Biochemist: This site on superoxide dismutase [Cu-Zn] is mostly β-strand, with valines lying among threonines, amides and charged side chains. How does a 63-residue minibinder cover the greasy parts without stranding polar groups away from water?

The target sequence is: MKRISLILLAVCALTITTSCKNDKKETKVDETKEISKEAPVNEVIKLQVALEAKSGSDVKGNAVFTEEDGVVTLVVVLDGLTEGEHAIHLHEKADCSADDGTSSGGHWNPTNQPHGKWGSPDGYHKGDIGNLQADANGNATITMSTDEWCIGCGDANKDIIGKAIIVHEGVDDFVSQPTGDAGGRISCGGIIQ

The starting binder is: QQEQLRRRYAGFNEEIYEKMMRSLEGMLERAREAGDEERAEQVEFNMEVVREFYEDYKRYLQQ

Modelled complex:
Amino acid sequence: MKRISLILLAVCALTITTSCKNDKKETKVDETKEISKEAPVNEVIKLQVALEAKSGSDVKGNAVFTEEDGVVTLVVVLDGLTEGEHAIHLHEKADCSADDGTSSGGHWNPTNQPHGKWGSPDGYHKGDIGNLQADANGNATITMSTDEWCIGCGDANKDIIGKAIIVHEGVDDFVSQPTGDAGGRISCGGIIQ
Amino acid sequence: QQEQLRRRYAGFNEEIYEKMMRSLEGMLERAREAGDEERAEQVEFNMEVVREFYEDYKRYLQQ
Repeated sequence: MKRISLILLAVCALTITTSCKNDKKETKVDETKEISKEAPVNEVIKLQVALEAKSGSDVKGNAVFTEEDGVVTLVVVLDGLTEGEHAIHLHEKADCSADDGTSSGGHWNPTNQPHGKWGSPDGYHKGDIGNLQADANGNATITMSTDEWCIGCGDANKDIIGKAIIVHEGVDDFVSQPTGDAGGRISCGGIIQ
Repeated sequence: QQEQLRRRYAGFNEEIYEKMMRSLEGMLERAREAGDEERAEQVEFNMEVVREFYEDYKRYLQQ
């Protein structure tokens, strides 16, 4: 959460340092105002999601989302996994009614990008979280922070409300289309407000 | 407004918090035993996020 405020300050500094390269607008006074002023205090939004086992697995857990200063942080805590890597993604629909998790639809991809590794210049889905590591006791946790999500803002390219968290039995290879060859769905949690 | 807040915390309670923290504490112990400091730091960060969520939940209950 606090890390996002530092990013905003860094962007302002970079803008100032490049102002002399061309006959850019003389708005330096406004830029210094931005640097000297605190960003408005934003409401902190929090949301919890329970994940239920799918496809006959024992994989269950909880996720918490926090949005502060335009950044959403996700923490997931899971048990019942086989040791090793498992893919985790956001899917289109907060509908975990099907026993195999397929009611949640495909990967959440509102910007029509190829499947990939988060942050790749070759493209990635807004739901392409990646892989988590389960220990020998079947426990795993993952965190992700991004300004590309929001909680309840209504922007179809950012709003995670109405999506599902899906944990897969396999590993996301970051290249296979459209799923990273991640395999069956072993846990599902609907992101409901 | 209060119904929307209630839905945000729906299903969350002290038992879920304690379960999450027990799992994270176990993972932290195992990471430290393995000498995996990067993993231990990740788990500690996750514990702090969950703890802050719980403190906000407790404040919500006081409303």

Structural biologist: It starts with helices 2 and 3 across the strands, and helix 1 and the following loop near target Gln48. Every structure and binding verdict here comes from computation, not experiment.

Biochemist: What happens with Q4M and F12H together?

Structural biologist: The candidate ranks about level with the start, which remains the working design. Position 4, in helix 1, has no steady target contact as glutamine or methionine. In the loop, Phe12 rests against target Gln48, whereas histidine only grazes it. Binder Arg8 loses its backbone hydrogen bond to Gln48, and binder Lys19 its salt bridge to target Asp79, so the contacts don't explain the tie.

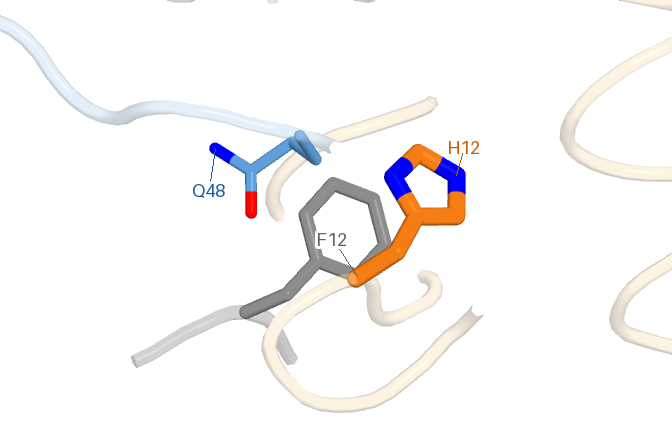
F12H beside target Gln48, with the old side chain gray, the new one orange and target residues blue. Dashes in these pictures mark polar contacts in a single prediction; the discussion ignores those that don't recur across predictions.

Biochemist: And F53Q, in helix 3?

Structural biologist: It ranks lower. Phe53 spans target Lys46, Leu47, Gln48 and Val64, while glutamine keeps only Lys46 and Val64. The same bonds from binder Arg8 and Lys19 disappear. A broad ring probably covers this patch better than a flexible amide.

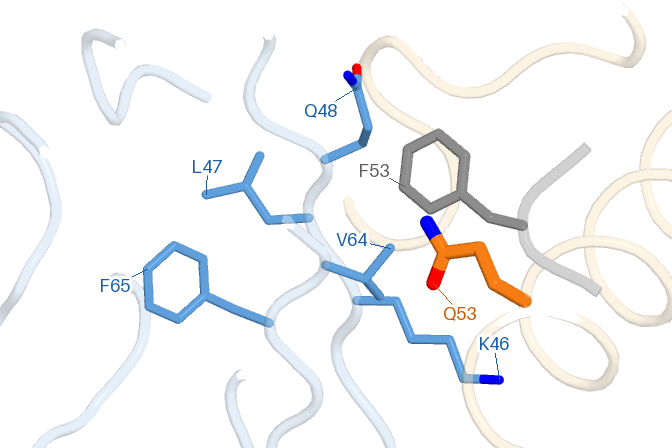
F53Q among target Lys46, Leu47, Gln48 and Val64.

Biochemist: What about A10E with F53K?

Structural biologist: That pair is inferior by the score. Lys53 also misses target Leu47 and Gln48, and it puts a positive charge near target Lys46. In the binder loop, Ala10 brushes Gln48, while glutamate has no steady contact. Given F53Q, I suspect the missing ring, though this pair can't separate the edits.

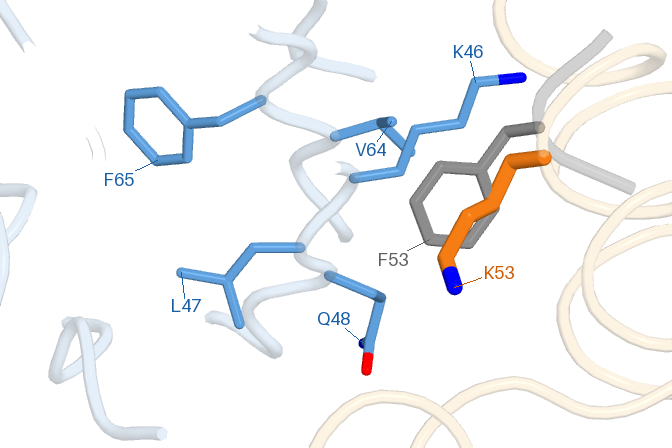
F53K with target Lys46, Leu47, Gln48 and Val64.

Biochemist: How do R39H and N46Q fare in helix 3?

Structural biologist: They rank lower. Histidine loses the hydrogen bond from Arg39 to the backbone of target Thr141. Gln46 keeps the asparagine's contact with target Val75 and its bond to Thr141, and adds packing against that threonine. Binder Arg8 also loses its backbone bond, so the cost could have several sources.

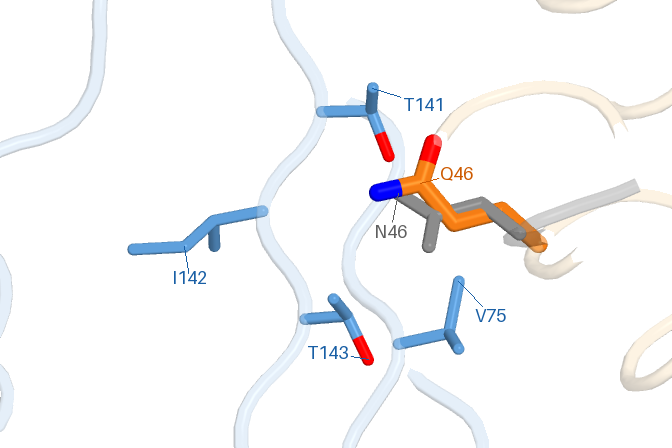
N46Q near target Val75, Thr141 and Thr143.

Biochemist: What does R39N do alone?

Structural biologist: The ranking hardly moves. The bond to target Thr141 goes, but binder Ser23 gains one to target Asn139, and binder Gln42 replaces Phe45 against target Thr143. The arginine's bond appears dispensable here, which casts some suspicion on N46Q in the previous pair.

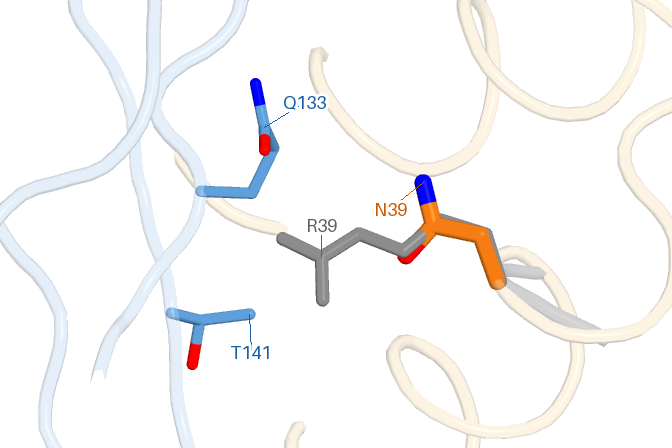
R39N beside target Gln133 and Thr141.

Biochemist: Suppose the edits are F12L and L24D.

Structural biologist: The candidate is far inferior by the score. It has no reliable predicted placement, so its contacts can't be read. Originally, Phe12 meets target Gln48, and Leu24, in helix 2, lies against target Val77 and Thr141. Burying a carboxylate there would plausibly be costly, but the loop edit may contribute too.

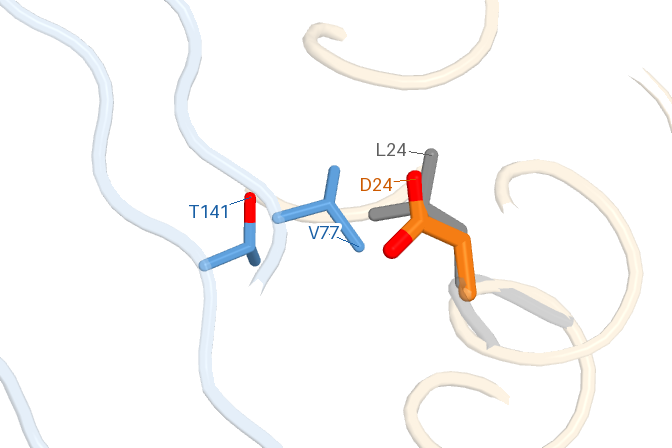
L24D near target Val77 and Thr141, with the variant laid onto the earlier design's pose.

Biochemist: And A10E by itself?

Structural biologist: It ranks higher and becomes the working design. Glutamate, like alanine, only skims target Gln48. Binder Phe45 gains contact with target Thr73, while binder Ile16 and Arg30 lose packing on target Asn62 and Asn137, respectively. That doesn't clearly explain the gain, but the result points to F53K as the liability in the earlier pair.

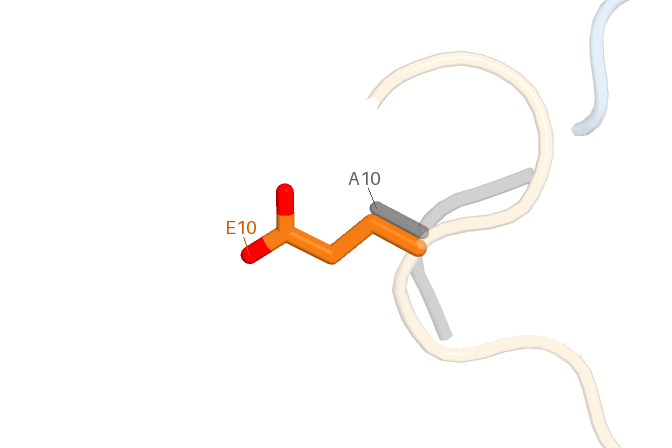
A10E, with no target residue close enough to be drawn.

Biochemist: What comes of adding I16V and D56S?

Structural biologist: This candidate is superior by the score, so both edits join A10E in the working design. Position 16, in helix 2, scarcely reaches target Asn62 with either side chain. Ser56, in helix 3, stays against target Lys46 but gives up the aspartate's salt bridge, and binder Arg8 gains a hydrogen bond to target Gln193. Exposed salt bridges often contribute little because water competes for both charges, which may make this loss affordable. Neither edit can take sole credit.

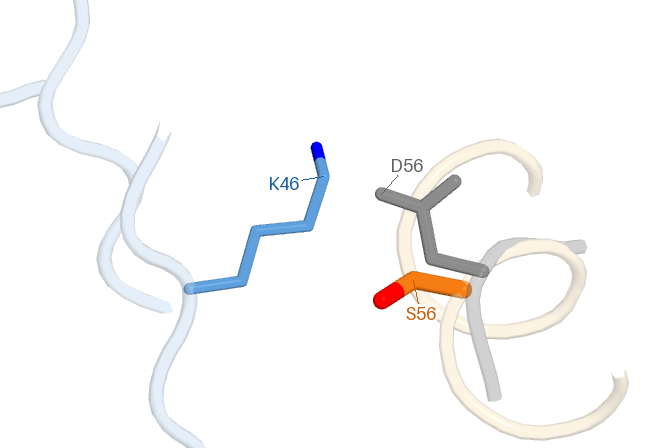
D56S beside target Lys46.

Biochemist: Where do R7K and F53I land?

Structural biologist: They rank far lower than the new working design, and the binder shifts. Lys7, in helix 1, loses the arginine's contact with target Gln193. Ile53 keeps target Lys46 and Val64 and reaches Thr66, but leaves Leu47 and Gln48. The backbone bonds that the working design's Arg8 and Glu10 make to Gln48 also go. Hydrophobicity alone may not replace the ring's shape, although R7K clouds that inference.

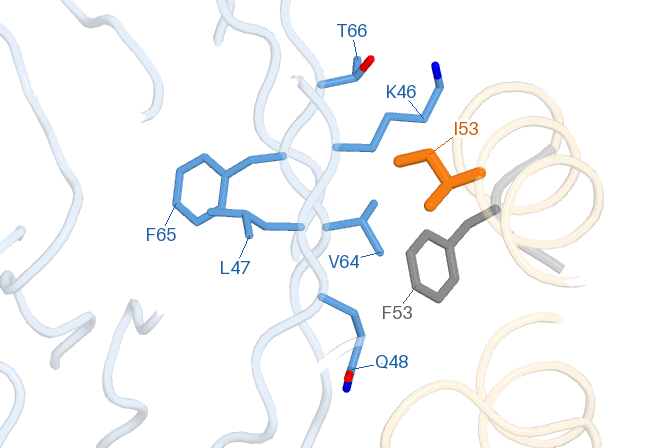
F53I among target Lys46, Leu47, Gln48, Val64 and Thr66.

Biochemist: How about R39I with V49L?

Structural biologist: By the score, it is inferior. Ile39 cannot make the arginine's bond to target Thr141. Leu49, in helix 3, meets target Val75 just as valine does, but binder Phe45 loses target Thr73, and binder Asn46 trades its hydrogen bond to target Thr143 for packing. Since R39N is tolerated, extra bulk at 49 may be disturbing its neighbours.

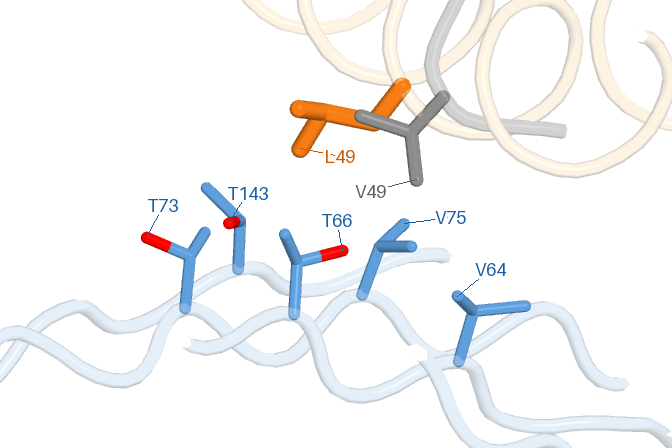
V49L near target Val64, Thr73, Val75 and Thr143.

Biochemist: And F12T with R39K?

Structural biologist: That combination ranks lower, with a shifted pose. Thr12 makes only glancing contact with target Gln48, and Lys39 grazes target Gln133 instead of bonding to Thr141. Helix 1 loses packing on target Gln193 and Leu47. A small residue at 12 may support that region poorly, but its effect isn't isolated.

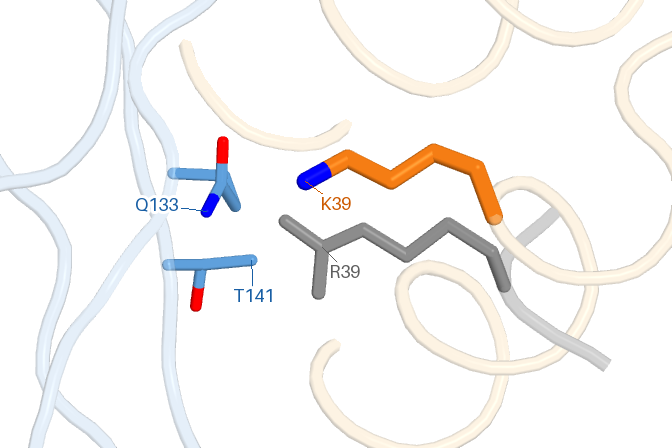
R39K with target Gln133 and Thr141.

Biochemist: What is the verdict on Q42H and N46Q?

Structural biologist: The pair is inferior by the score. His42, in helix 3, drops the glutamine's hydrogen bond to target Thr143. Gln46 still bonds to target Thr141 and Thr143, yet binder Ser23 and Arg39 lose their bonds to target Asn139 and Thr141. Both candidates carrying N46Q rank lower, suggesting that the longer amide fits less well, though it never appears alone.

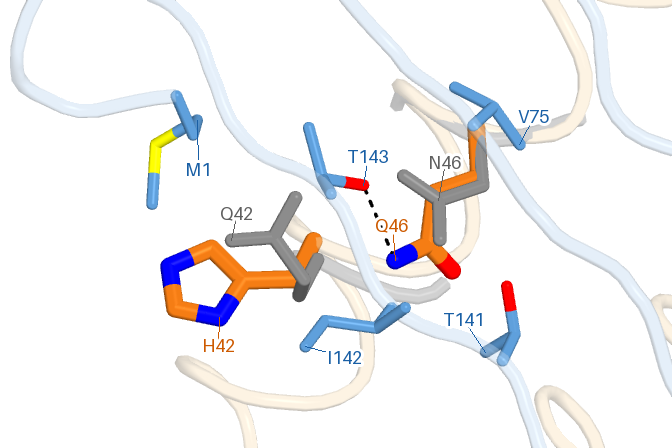
N46Q and Q42H near target Val75, Thr141 and Thr143.

Biochemist: What does F12Y do?

Structural biologist: It ranks about the same, so the working design keeps Phe12. Tyrosine lies against target Gln48 as phenylalanine does, presumably through the shared ring. Gains elsewhere, including binder Tyr9 against target Lys46, may offset losses such as the bond from binder Asn46 to target Thr143.

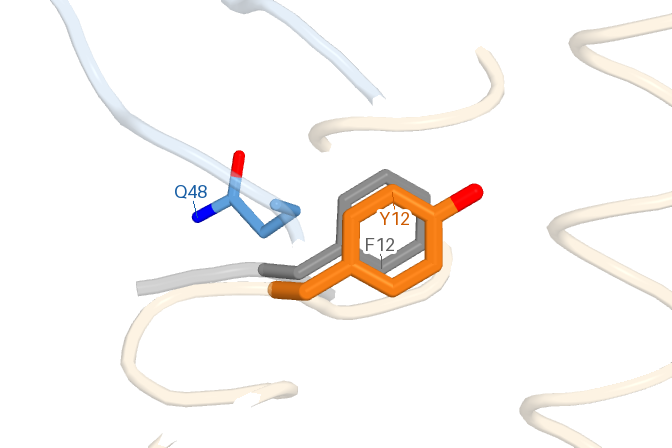
F12Y beside target Gln48.

Biochemist: And R30Q, in helix 2?

Structural biologist: The score is essentially unchanged, and the edit isn't kept. Arg30 forms a salt bridge with target Asp135, whereas glutamine only brushes Asp135 and Asn137. That charge pair seems to add little to predicted binding.

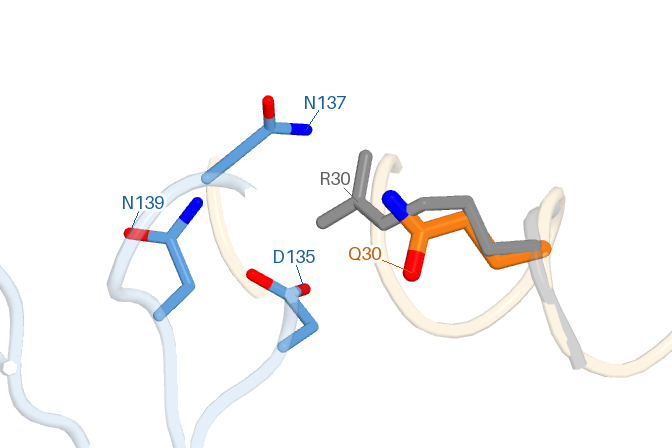
R30Q near target Asp135, Asn137 and Asn139.

Biochemist: How does E14P compare?

Structural biologist: It ranks lower, although neither residue has a steady target contact. Binder Arg8, Glu10 and Ser23 lose hydrogen bonds to target Gln193, Gln48 and Asn139, respectively. Proline restricts the backbone and lacks an amide hydrogen, so it may distort the beginning of helix 2 and the adjoining loop.

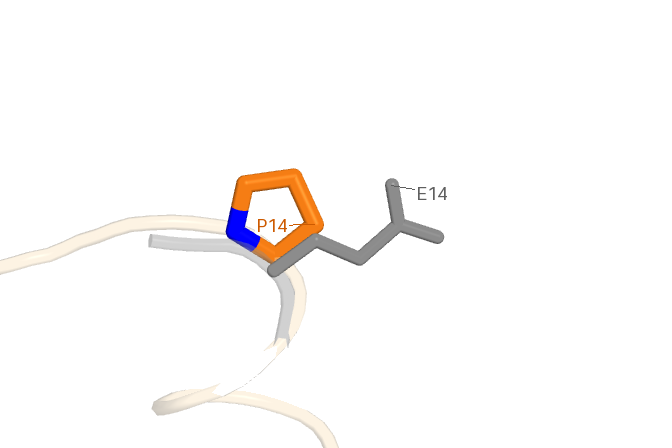
E14P, with no target residue near enough to be shown.

Biochemist: What about R8L together with S23T?

Structural biologist: That candidate ranks far lower. Arg8, in helix 1, lies against target Leu47 and bonds to Gln48 and Gln193, while leucine only skims the strand from Ile45 to Gln48. The Gln48 bond runs between backbones, so its loss suggests altered seating. Thr23, in helix 2, exchanges the serine's hydrogen bond to target Asn139 for packing on Val77 and Asn139. Either edit could be costly.

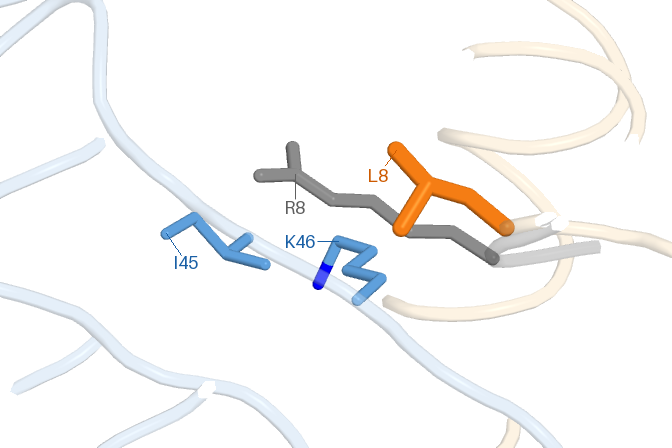
R8L near target Ile45 and Lys46, with the old binder laid onto the new pose.

Biochemist: And L24D alone?

Structural biologist: It is far inferior by the score. Aspartate loses the leucine's contacts with target Val77 and Thr141, and the binder moves. This edit is therefore enough for a large drop without F12L. The likely reason is that a carboxylate gives up water with little compensation beside a valine.

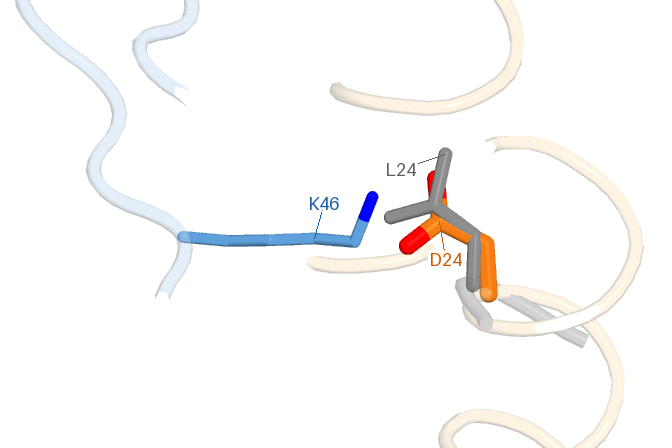
L24D with target Lys46, the old binder laid onto the new pose.

Biochemist: How do E10K and L24F fare?

Structural biologist: They rank far lower. Phe24 still meets target Val77 and Thr141, but Lys10 loses the glutamate's backbone bond to target Gln48. The bonds from binder Arg8 to target Gln193 and binder Ser23 to target Asn139 vanish too. The ring may be too bulky, the charge reversal may unsettle the loop, or both.

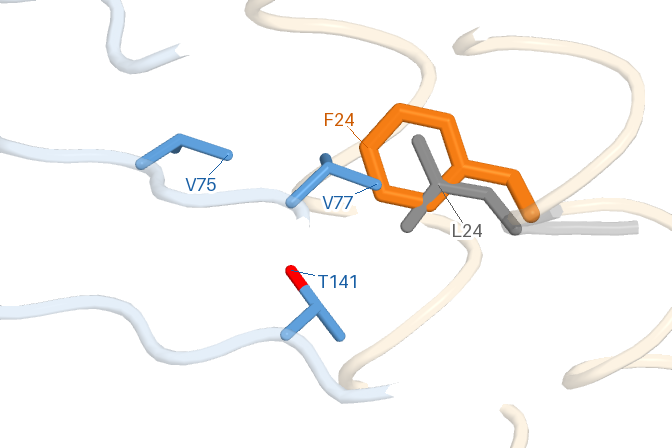
L24F among target Val75, Val77 and Thr141.

Biochemist: Which design is best overall?

Structural biologist: The one carrying A10E, I16V and D56S. It ranks far higher than the start, and its interface is predicted with confidence.

Its sequence is: QQEQLRRRYEGFNEEVYEKMMRSLEGMLERAREAGDEERAEQVEFNMEVVREFYESYKRYLQQ

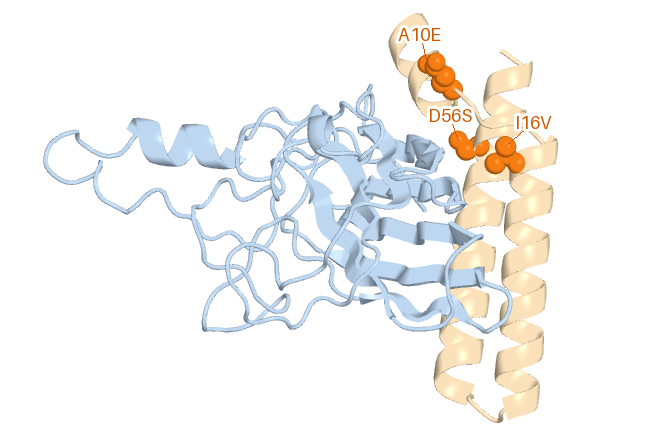
The whole final complex, with the target pale blue, the binder pale orange and the side chains that differ from the start as orange spheres.

Biochemist: So what does this target want from a binder?

Structural biologist: The predictions favor well-fitted nonpolar side chains over the strands. The clearest cases are binder Leu24 against target Val77 and Thr141, and an aromatic ring at binder position 53 across target Lys46, Leu47, Gln48 and Val64. Binder Met20, Met27, Phe45 and Val49 extend that cover, though none is edited alone.

Around it, they favor hydrogen bonds: binder Arg8 and Glu10 to target Gln48, binder Ser23 to target Asn139, and binder Gln42 and Asn46 at the target's Thr141 and Thr143 patch. That evidence comes mostly from paired edits. Binder position 12 accepts several aromatic rings, Arg30 and Arg39 each tolerate an amide replacement, and Ser56 with Val16 is favored despite a lost salt bridge.

They disfavor aspartate at binder position 24, giving up the ring at 53, and proline at 14, even though that position has no steady target contact. More tentatively, they argue against leucine at 8 and against extra bulk at 24, 46 or 49.